# Designing an antibody Fv against a BrnT family toxin

A lysine on one strand of this bacterial BrnT family toxin reaches into a cluster of acidic side chains on the starting antibody. Every structure and binding effect described here comes from a computational model's assessment of the interface, not from measurement.

Target sequence: MKFAWDEEKNATNMQKHGFDFADGEDLFDGQSPFLVAADEDDDHGEDRWRGIGVIQGRVVVAVFTEREPDIIRFISLRKANQQERRAYEEAIKDELGPH

Starting Fv: VH: EVQLVESGGGLVQPGRSLRLSCTASGFSLDYYDTDWVRQAPGKGLEWVAEIESESYSYHTEYAESVKGRFTISRDDSKSIVYLQMNSLRTEDTALYYCTRQGEESSSYDLIEFMDVWGKGTTVTVSS VL: DIQMTQSPSSVSASVGDRVTITCRASQSIYDSLNWYQQKPGKAPKLLIYKASTLQSGVPSRFSGSGSGTDFTLTISSLQPEDFASYFCQQKRPNSVTFGGGTKVEME

Backbone model:
Amino acid sequence: MKFAWDEEKNATNMQKHGFDFADGEDLFDGQSPFLVAADEDDDHGEDRWRGIGVIQGRVVVAVFTEREPDIIRFISLRKANQQERRAYEEAIKDELGPH
Amino acid sequence: EVQLVESGGGLVQPGRSLRLSCTASGFSLDYYDTDWVRQAPGKGLEWVAEIESESYSYHTEYAESVKGRFTISRDDSKSIVYLQMNSLRTEDTALYYCTRQGEESSSYDLIEFMDVWGKGTTVTVSS
Amino acid sequence: DIQMTQSPSSVSASVGDRVTITCRASQSIYDSLNWYQQKPGKAPKLLIYKASTLQSGVPSRFSGSGSGTDFTLTISSLQPEDFASYFCQQKRPNSVTFGGGTKVEME
Repeated sequence: MKFAWDEEKNATNMQKHGFDFADGEDLFDGQSPFLVAADEDDDHGEDRWRGIGVIQGRVVVAVFTEREPDIIRFISLRKANQQERRAYEEAIKDELGPH
Repeated sequence: EVQLVESGGGLVQPGRSLRLSCTASGFSLDYYDTDWVRQAPGKGLEWVAEIESESYSYHTEYAESVKGRFTISRDDSKSIVYLQMNSLRTEDTALYYCTRQGEESSSYDLIEFMDVWGKGTTVTVSS
Repeated sequence: DIQMTQSPSSVSASVGDRVTITCRASQSIYDSLNWYQQKPGKAPKLLIYKASTLQSGVPSRFSGSGSGTDFTLTISSLQPEDFASYFCQQKRPNSVTFGGGTKVEME
């Protein structure tokens, strides 16, 4: 799995949200649940994905695309809001609920 | 109703300490970041400190003017935010507000703003 | 640190006047700018967030514009209840700065 991004967008993301896109690679390492859906706030012209997962103990939301086989391109990375955290915590509880 | 109520203000001499309390009601404090903002008499607003929710390990930030002297903390089980103010100076004289951070987000952005304010508690530091 | 320069520091106006207040950031804050109103003896109240979005319950005579470094709050037709102080605020994960404030007072 390879990762890419626009360097100007990464600089903006660090200034606005405090995350380097390079930290987003941790979402794909299989160490914690990463819940992905099609992005409904999406622009036209490409498929975008919205994921909720954990980076270094922090619940975050990532927007990304898939380019070519095995290339993940980050668009946005921010901390989750209150509602997103609640939804993530409930969803991972359901994954762990059945024995 | 959503409310923040500050207490613990008063008149103190320079070099002394005070602890302010902010009691939250009408919402669950544990998922909200909170701040202290102060306003000296006849002056503008000055941000003092922030404490993030438990999900971010209660991370704190301070204005440079209070760093090392003030400590923000919270007890979510009691719905209270504290500001411990040590080594008080005359320039710390102000009305101290407690605030709650509201949020608006899309997939790409999170915007934060202070959507709930208490009425403040007055701290006067003078000889 | 990001400096916020707000002008004018005060303005005298009459009911019905158009009032414009400006706020300038020392570096780009994109659209992460909020506006607050404070009446004498009261706590501040949120008016506008994300440069141009009105908070619920705020009259449509208030509007915000700008992005990057230059921002404007406009009151299109001043009402008696609008005589107050107004503050801009930038908010980033590790930085919060208010402008110096603008007092809008009766001419």

Binder residues are marked HC (heavy chain) or LC (light chain), and unmarked residues belong to the target. Numbering is sequential along each chain.

That lysine, K79, forms salt bridges with HC D33, HC E52 and HC E112. CDR-H3 runs alongside S76 and R78, CDR-H1 rests on the helix carrying Q82 and R85, and the light chain covers K16.

## CDR-H2 and the surrounding loops

Trial 1 makes the mutation HC E54S, and predicted affinity is essentially unchanged. Neither side chain holds a steady contact with the target, which may explain the tolerance, although nearby HC S55 and HC Y56 gain hydrogen bonds. The starting design remains the parent sequence.

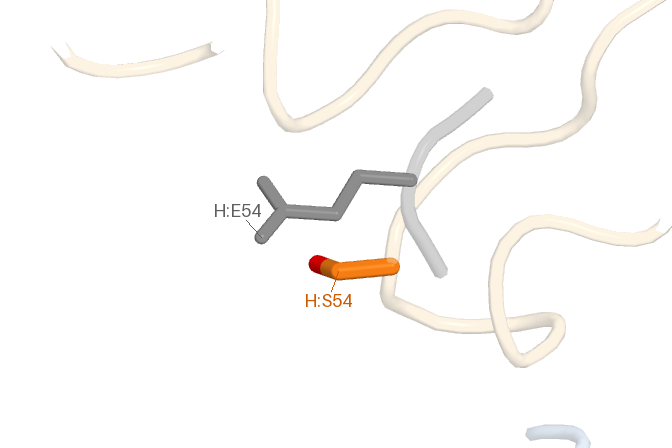
HC E54S, with the old side chain gray and the new one orange; target residues, blue in close-ups, are too distant to appear here. In every panel, a dashed line is a polar contact in that particular model; the text goes by what most predictions agree on, which may be fewer bonds.

Trial 2 pairs HC S28G with LC P93G and comes out behind in the prediction. HC position 28 makes no lasting contact either way. LC P93 rests against K16 and H17, which glycine only grazes. Lost packing or looser loops could be responsible, but the mutations are not tested separately.

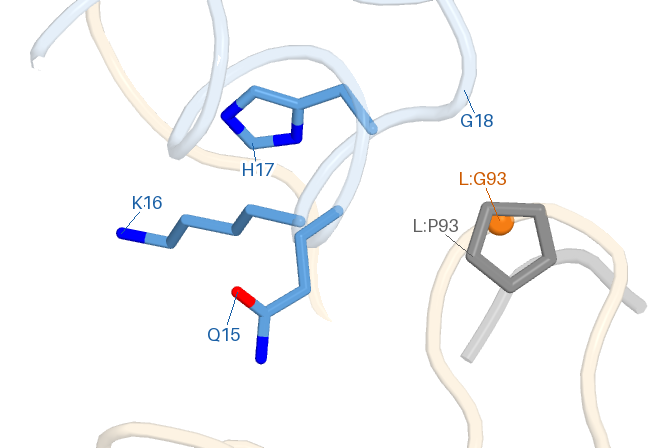
LC P93G beside Q15, K16, H17 and G18.

With HC S106R in trial 3, the modelled interaction gets weaker. The backbone hydrogen bond to R78 survives, but arginine adds no contact, and HC Y108 loses its packing against I75. A long, positive side chain may be awkward in a loop that follows a basic strand.

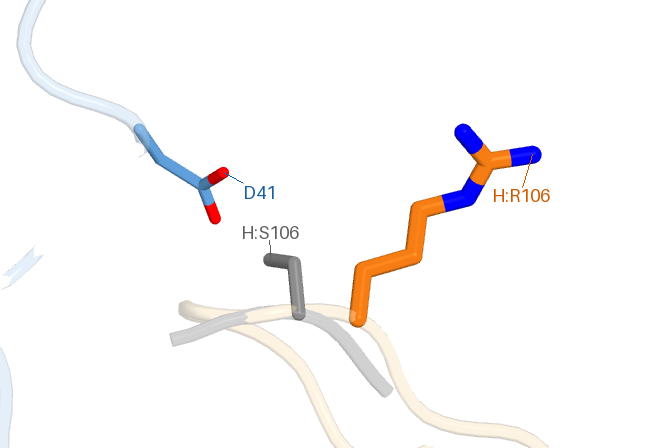
HC S106R near D41.

Trial 4 combines HC E52W and HC S105K, and predicted affinity decreases sharply. The original residues form a salt bridge with K79 and a hydrogen bond to N81, respectively. The variant cannot be placed reliably, so its contacts are unknown. Removing an acid and adding a base plausibly suits this positive surface poorly.

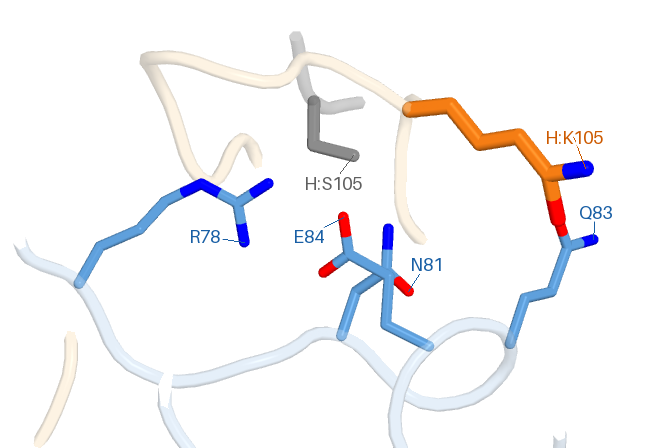
HC S105K with R78, N81, Q83 and E84.

## The patch around K16 and H17

LC P93T, in trial 5, is predicted to be harmless but no improvement, so the parent sequence keeps proline. Threonine trades packing on K16 and H17 for a hydrogen bond to the H17 backbone, apparently an even exchange.

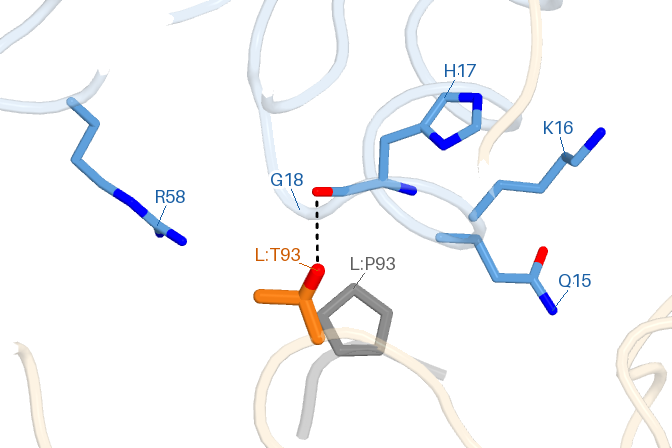
LC P93T with Q15, K16, H17, G18 and R58.

Trial 6 tries LC P93E, which is computed to be strongly unfavorable. Glutamate finds a salt bridge with R58 but gives up K16 and H17. Taken with glycine and threonine, this suggests that holding H17 matters more here than gaining a charge pair.

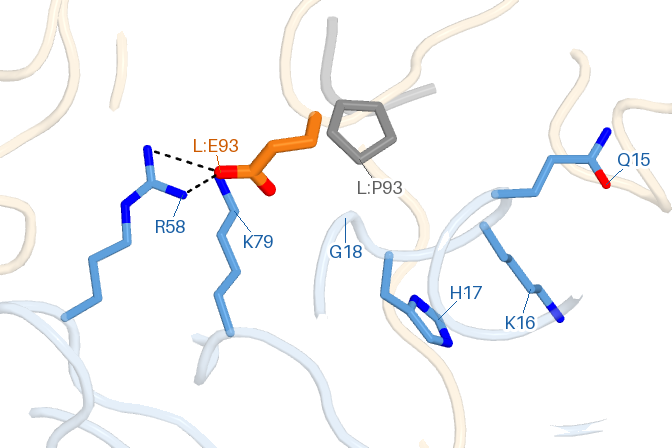
LC P93E among K16, H17, R58 and K79.

In trial 7, HC D109W together with HC L110D comes out far behind. In the parent sequence, the aspartate pairs with K16 and the leucine lies against K79. The model finds no dependable binding arrangement for the variant, so neither the added bulk nor the lost hydrophobic surface can be singled out.

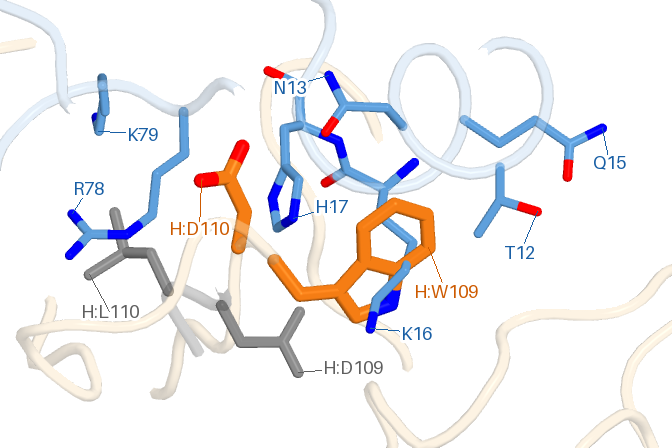
HC D109W and HC L110D, laid onto the earlier design's pose, near K16, H17, R78 and K79.

Trial 8 introduces LC Y30N, and predicted affinity decreases. Tyrosine spans T12, Q15 and K16 and hydrogen-bonds to Q15, whereas asparagine reaches only K16. The broad ring seems better able to cover this helix face.

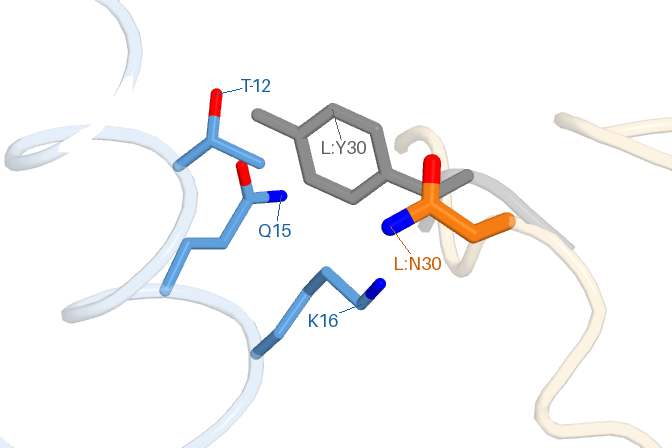
LC Y30N against T12, Q15 and K16.

## CDR-H3 and the CDR-H1 rim

Trial 9 joins HC E103S and HC Y108D, and the modelled interaction gets stronger. Serine hydrogen-bonds to Q82, where glutamate bonded to that residue's backbone and leaned on N81. Aspartate replaces the tyrosine's hydrogen bonds and its packing on V63, I75 and S76 with a salt bridge to R48. HC S105 also gains a hydrogen bond to E84.

Smaller side chains may let the loop settle better, though neither mutation can take the credit alone. Both enter the parent sequence.

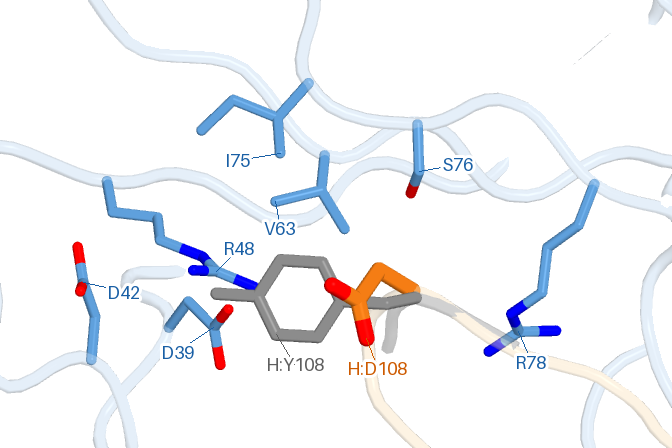
HC Y108D surrounded by D39, R48, V63, I75, S76 and R78.

HC S106D with HC E112F, in trial 10, is predicted to be very harmful. HC position 106 keeps its backbone bond to R78, but HC S107 and HC D109 lose theirs. Phenylalanine touches K79 without replacing the glutamate's salt bridge. Either the loosened strand contact or the missing charge could explain the drop.

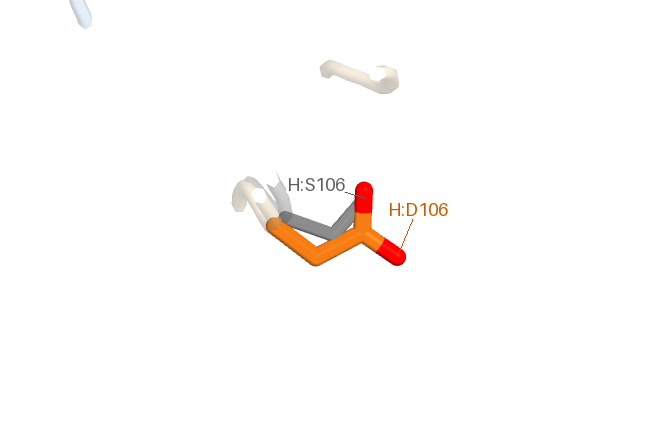
HC S106D, with no target residue near enough to draw.

Trial 11, HC D30N, comes out about level in the prediction and is not kept. Neither residue engages the target consistently, so this charge appears to matter little.

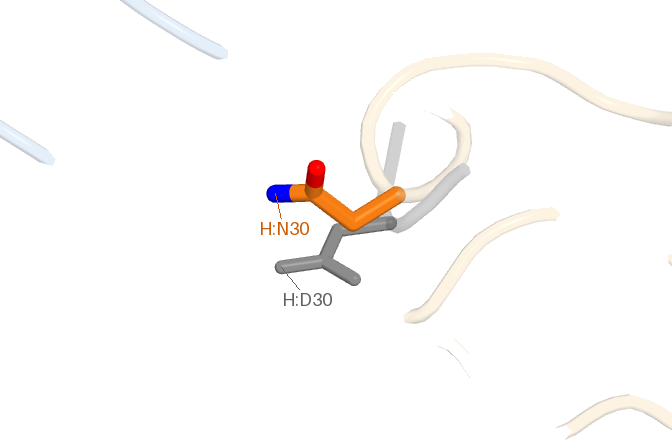
HC D30N, with no target residue within drawing range.

For HC S107R in trial 12, predicted affinity decreases. Serine hydrogen-bonds to D39 and, through its backbone, to R78. Arginine forms salt bridges with D39 and D42 but sits close to the positive R48, which loses its pairing with HC D108. Those costs probably outweigh the new charge pairs.

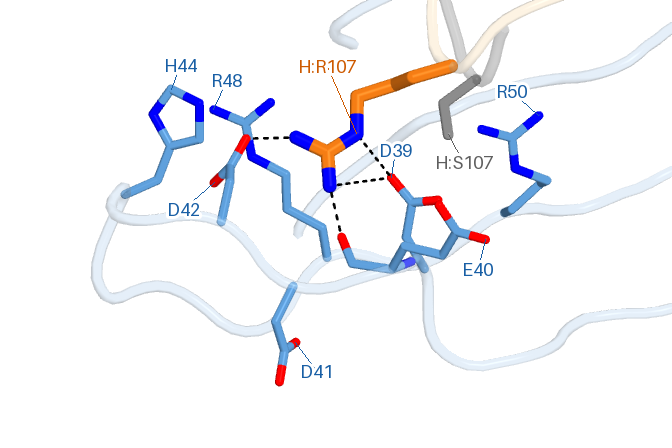
HC S107R with D39, D41, D42, R48 and R50.

## The flanking helices

Trial 13 combines HC L29D and LC S32Y and is computed to be favorable. HC position 29 has no stable target contact before or after. Tyrosine lies against K16, where serine had no steady partner, while the salt bridges from HC D108 to R48 and HC D109 to K16 disappear. The new packing is a plausible contributor, but it is not isolated. Both mutations are carried forward.

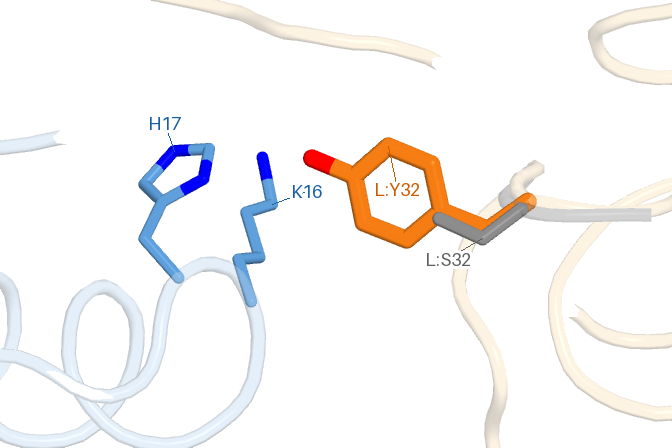
LC S32Y next to K16 and H17.

With HC S53Y in trial 14, predicted affinity increases. Serine hydrogen-bonds to R85; tyrosine holds R85 through its backbone and extends to E89, adding packing and a hydrogen bond. Nearby, HC Y31 releases R85 and E89, HC D33 engages Q82, and HC E52 pairs with R58. A ring with a polar tip seems to suit this charged helix, and the mutation joins the parent sequence.

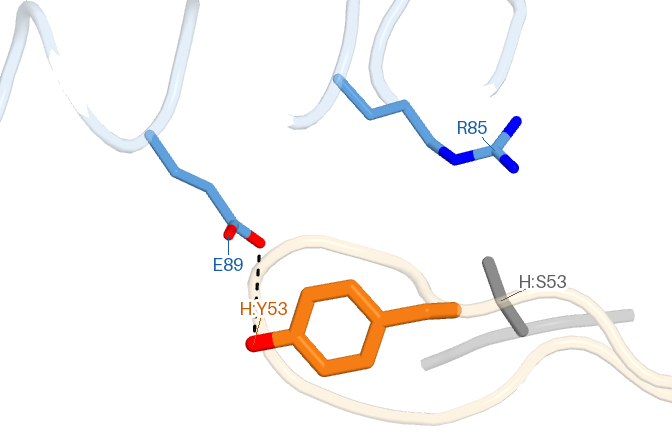
HC S53Y facing R85 and E89.

Trial 15 makes HC D109Q and LC R92E, and the modelled interaction gets weaker. Glutamine preserves the backbone bond to R78, but glutamate loses the arginine's hydrogen bond to the Q15 backbone. That loss may contribute, though contacts also shift around Q82 and R85. Neither mutation is kept.

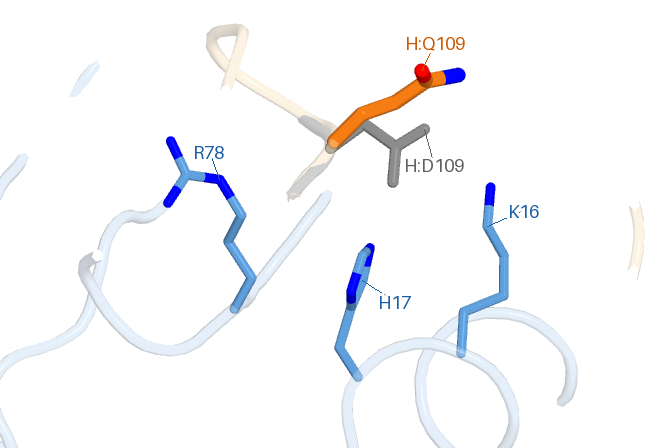
HC D109Q near K16, H17 and R78.

## The whole interface

The best design is that of trial 14, carrying HC L29D, HC S53Y, HC E103S, HC Y108D and LC S32Y. It comes out far ahead of the start in the prediction, with a confidently modelled interface.

Final Fv: VH: EVQLVESGGGLVQPGRSLRLSCTASGFSDDYYDTDWVRQAPGKGLEWVAEIEYESYSYHTEYAESVKGRFTISRDDSKSIVYLQMNSLRTEDTALYYCTRQGSESSSDDLIEFMDVWGKGTTVTVSS VL: DIQMTQSPSSVSASVGDRVTITCRASQSIYDYLNWYQQKPGKAPKLLIYKASTLQSGVPSRFSGSGSGTDFTLTISSLQPEDFASYFCQQKRPNSVTFGGGTKVEME

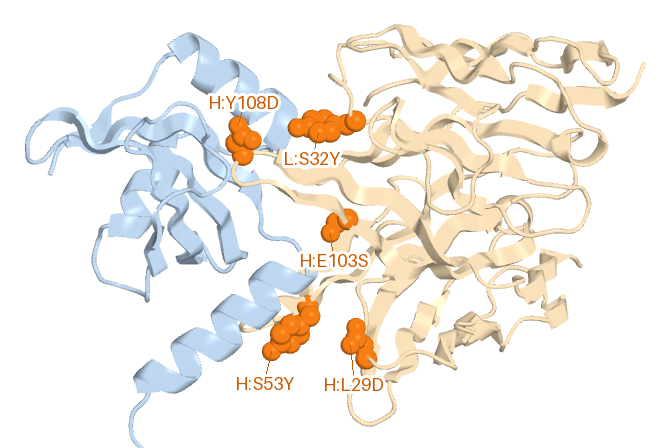
The final complex, with the target pale blue, the binder pale orange and side chains that differ from the start as orange spheres.

The predictions favor acidic partners for K79 at HC E52 and HC E112, with hydrophobic HC L110 alongside, though the evidence comes from paired mutations. Along the R78 strand they favor backbone hydrogen bonds and small, neutral serines at HC positions 105 to 107, with HC S103 and HC D108 as a pair. On the helices they favor tyrosines: HC Y53 against E89, and LC Y30, probably with LC Y32, against K16. LC position 93 accepts proline or threonine, both of which contact H17.

The predictions disfavor charged replacements in the CDR-H3 serine run, shrinking LC Y30 to asparagine, and new salt bridges that come at the cost of existing contacts with H17 or R48.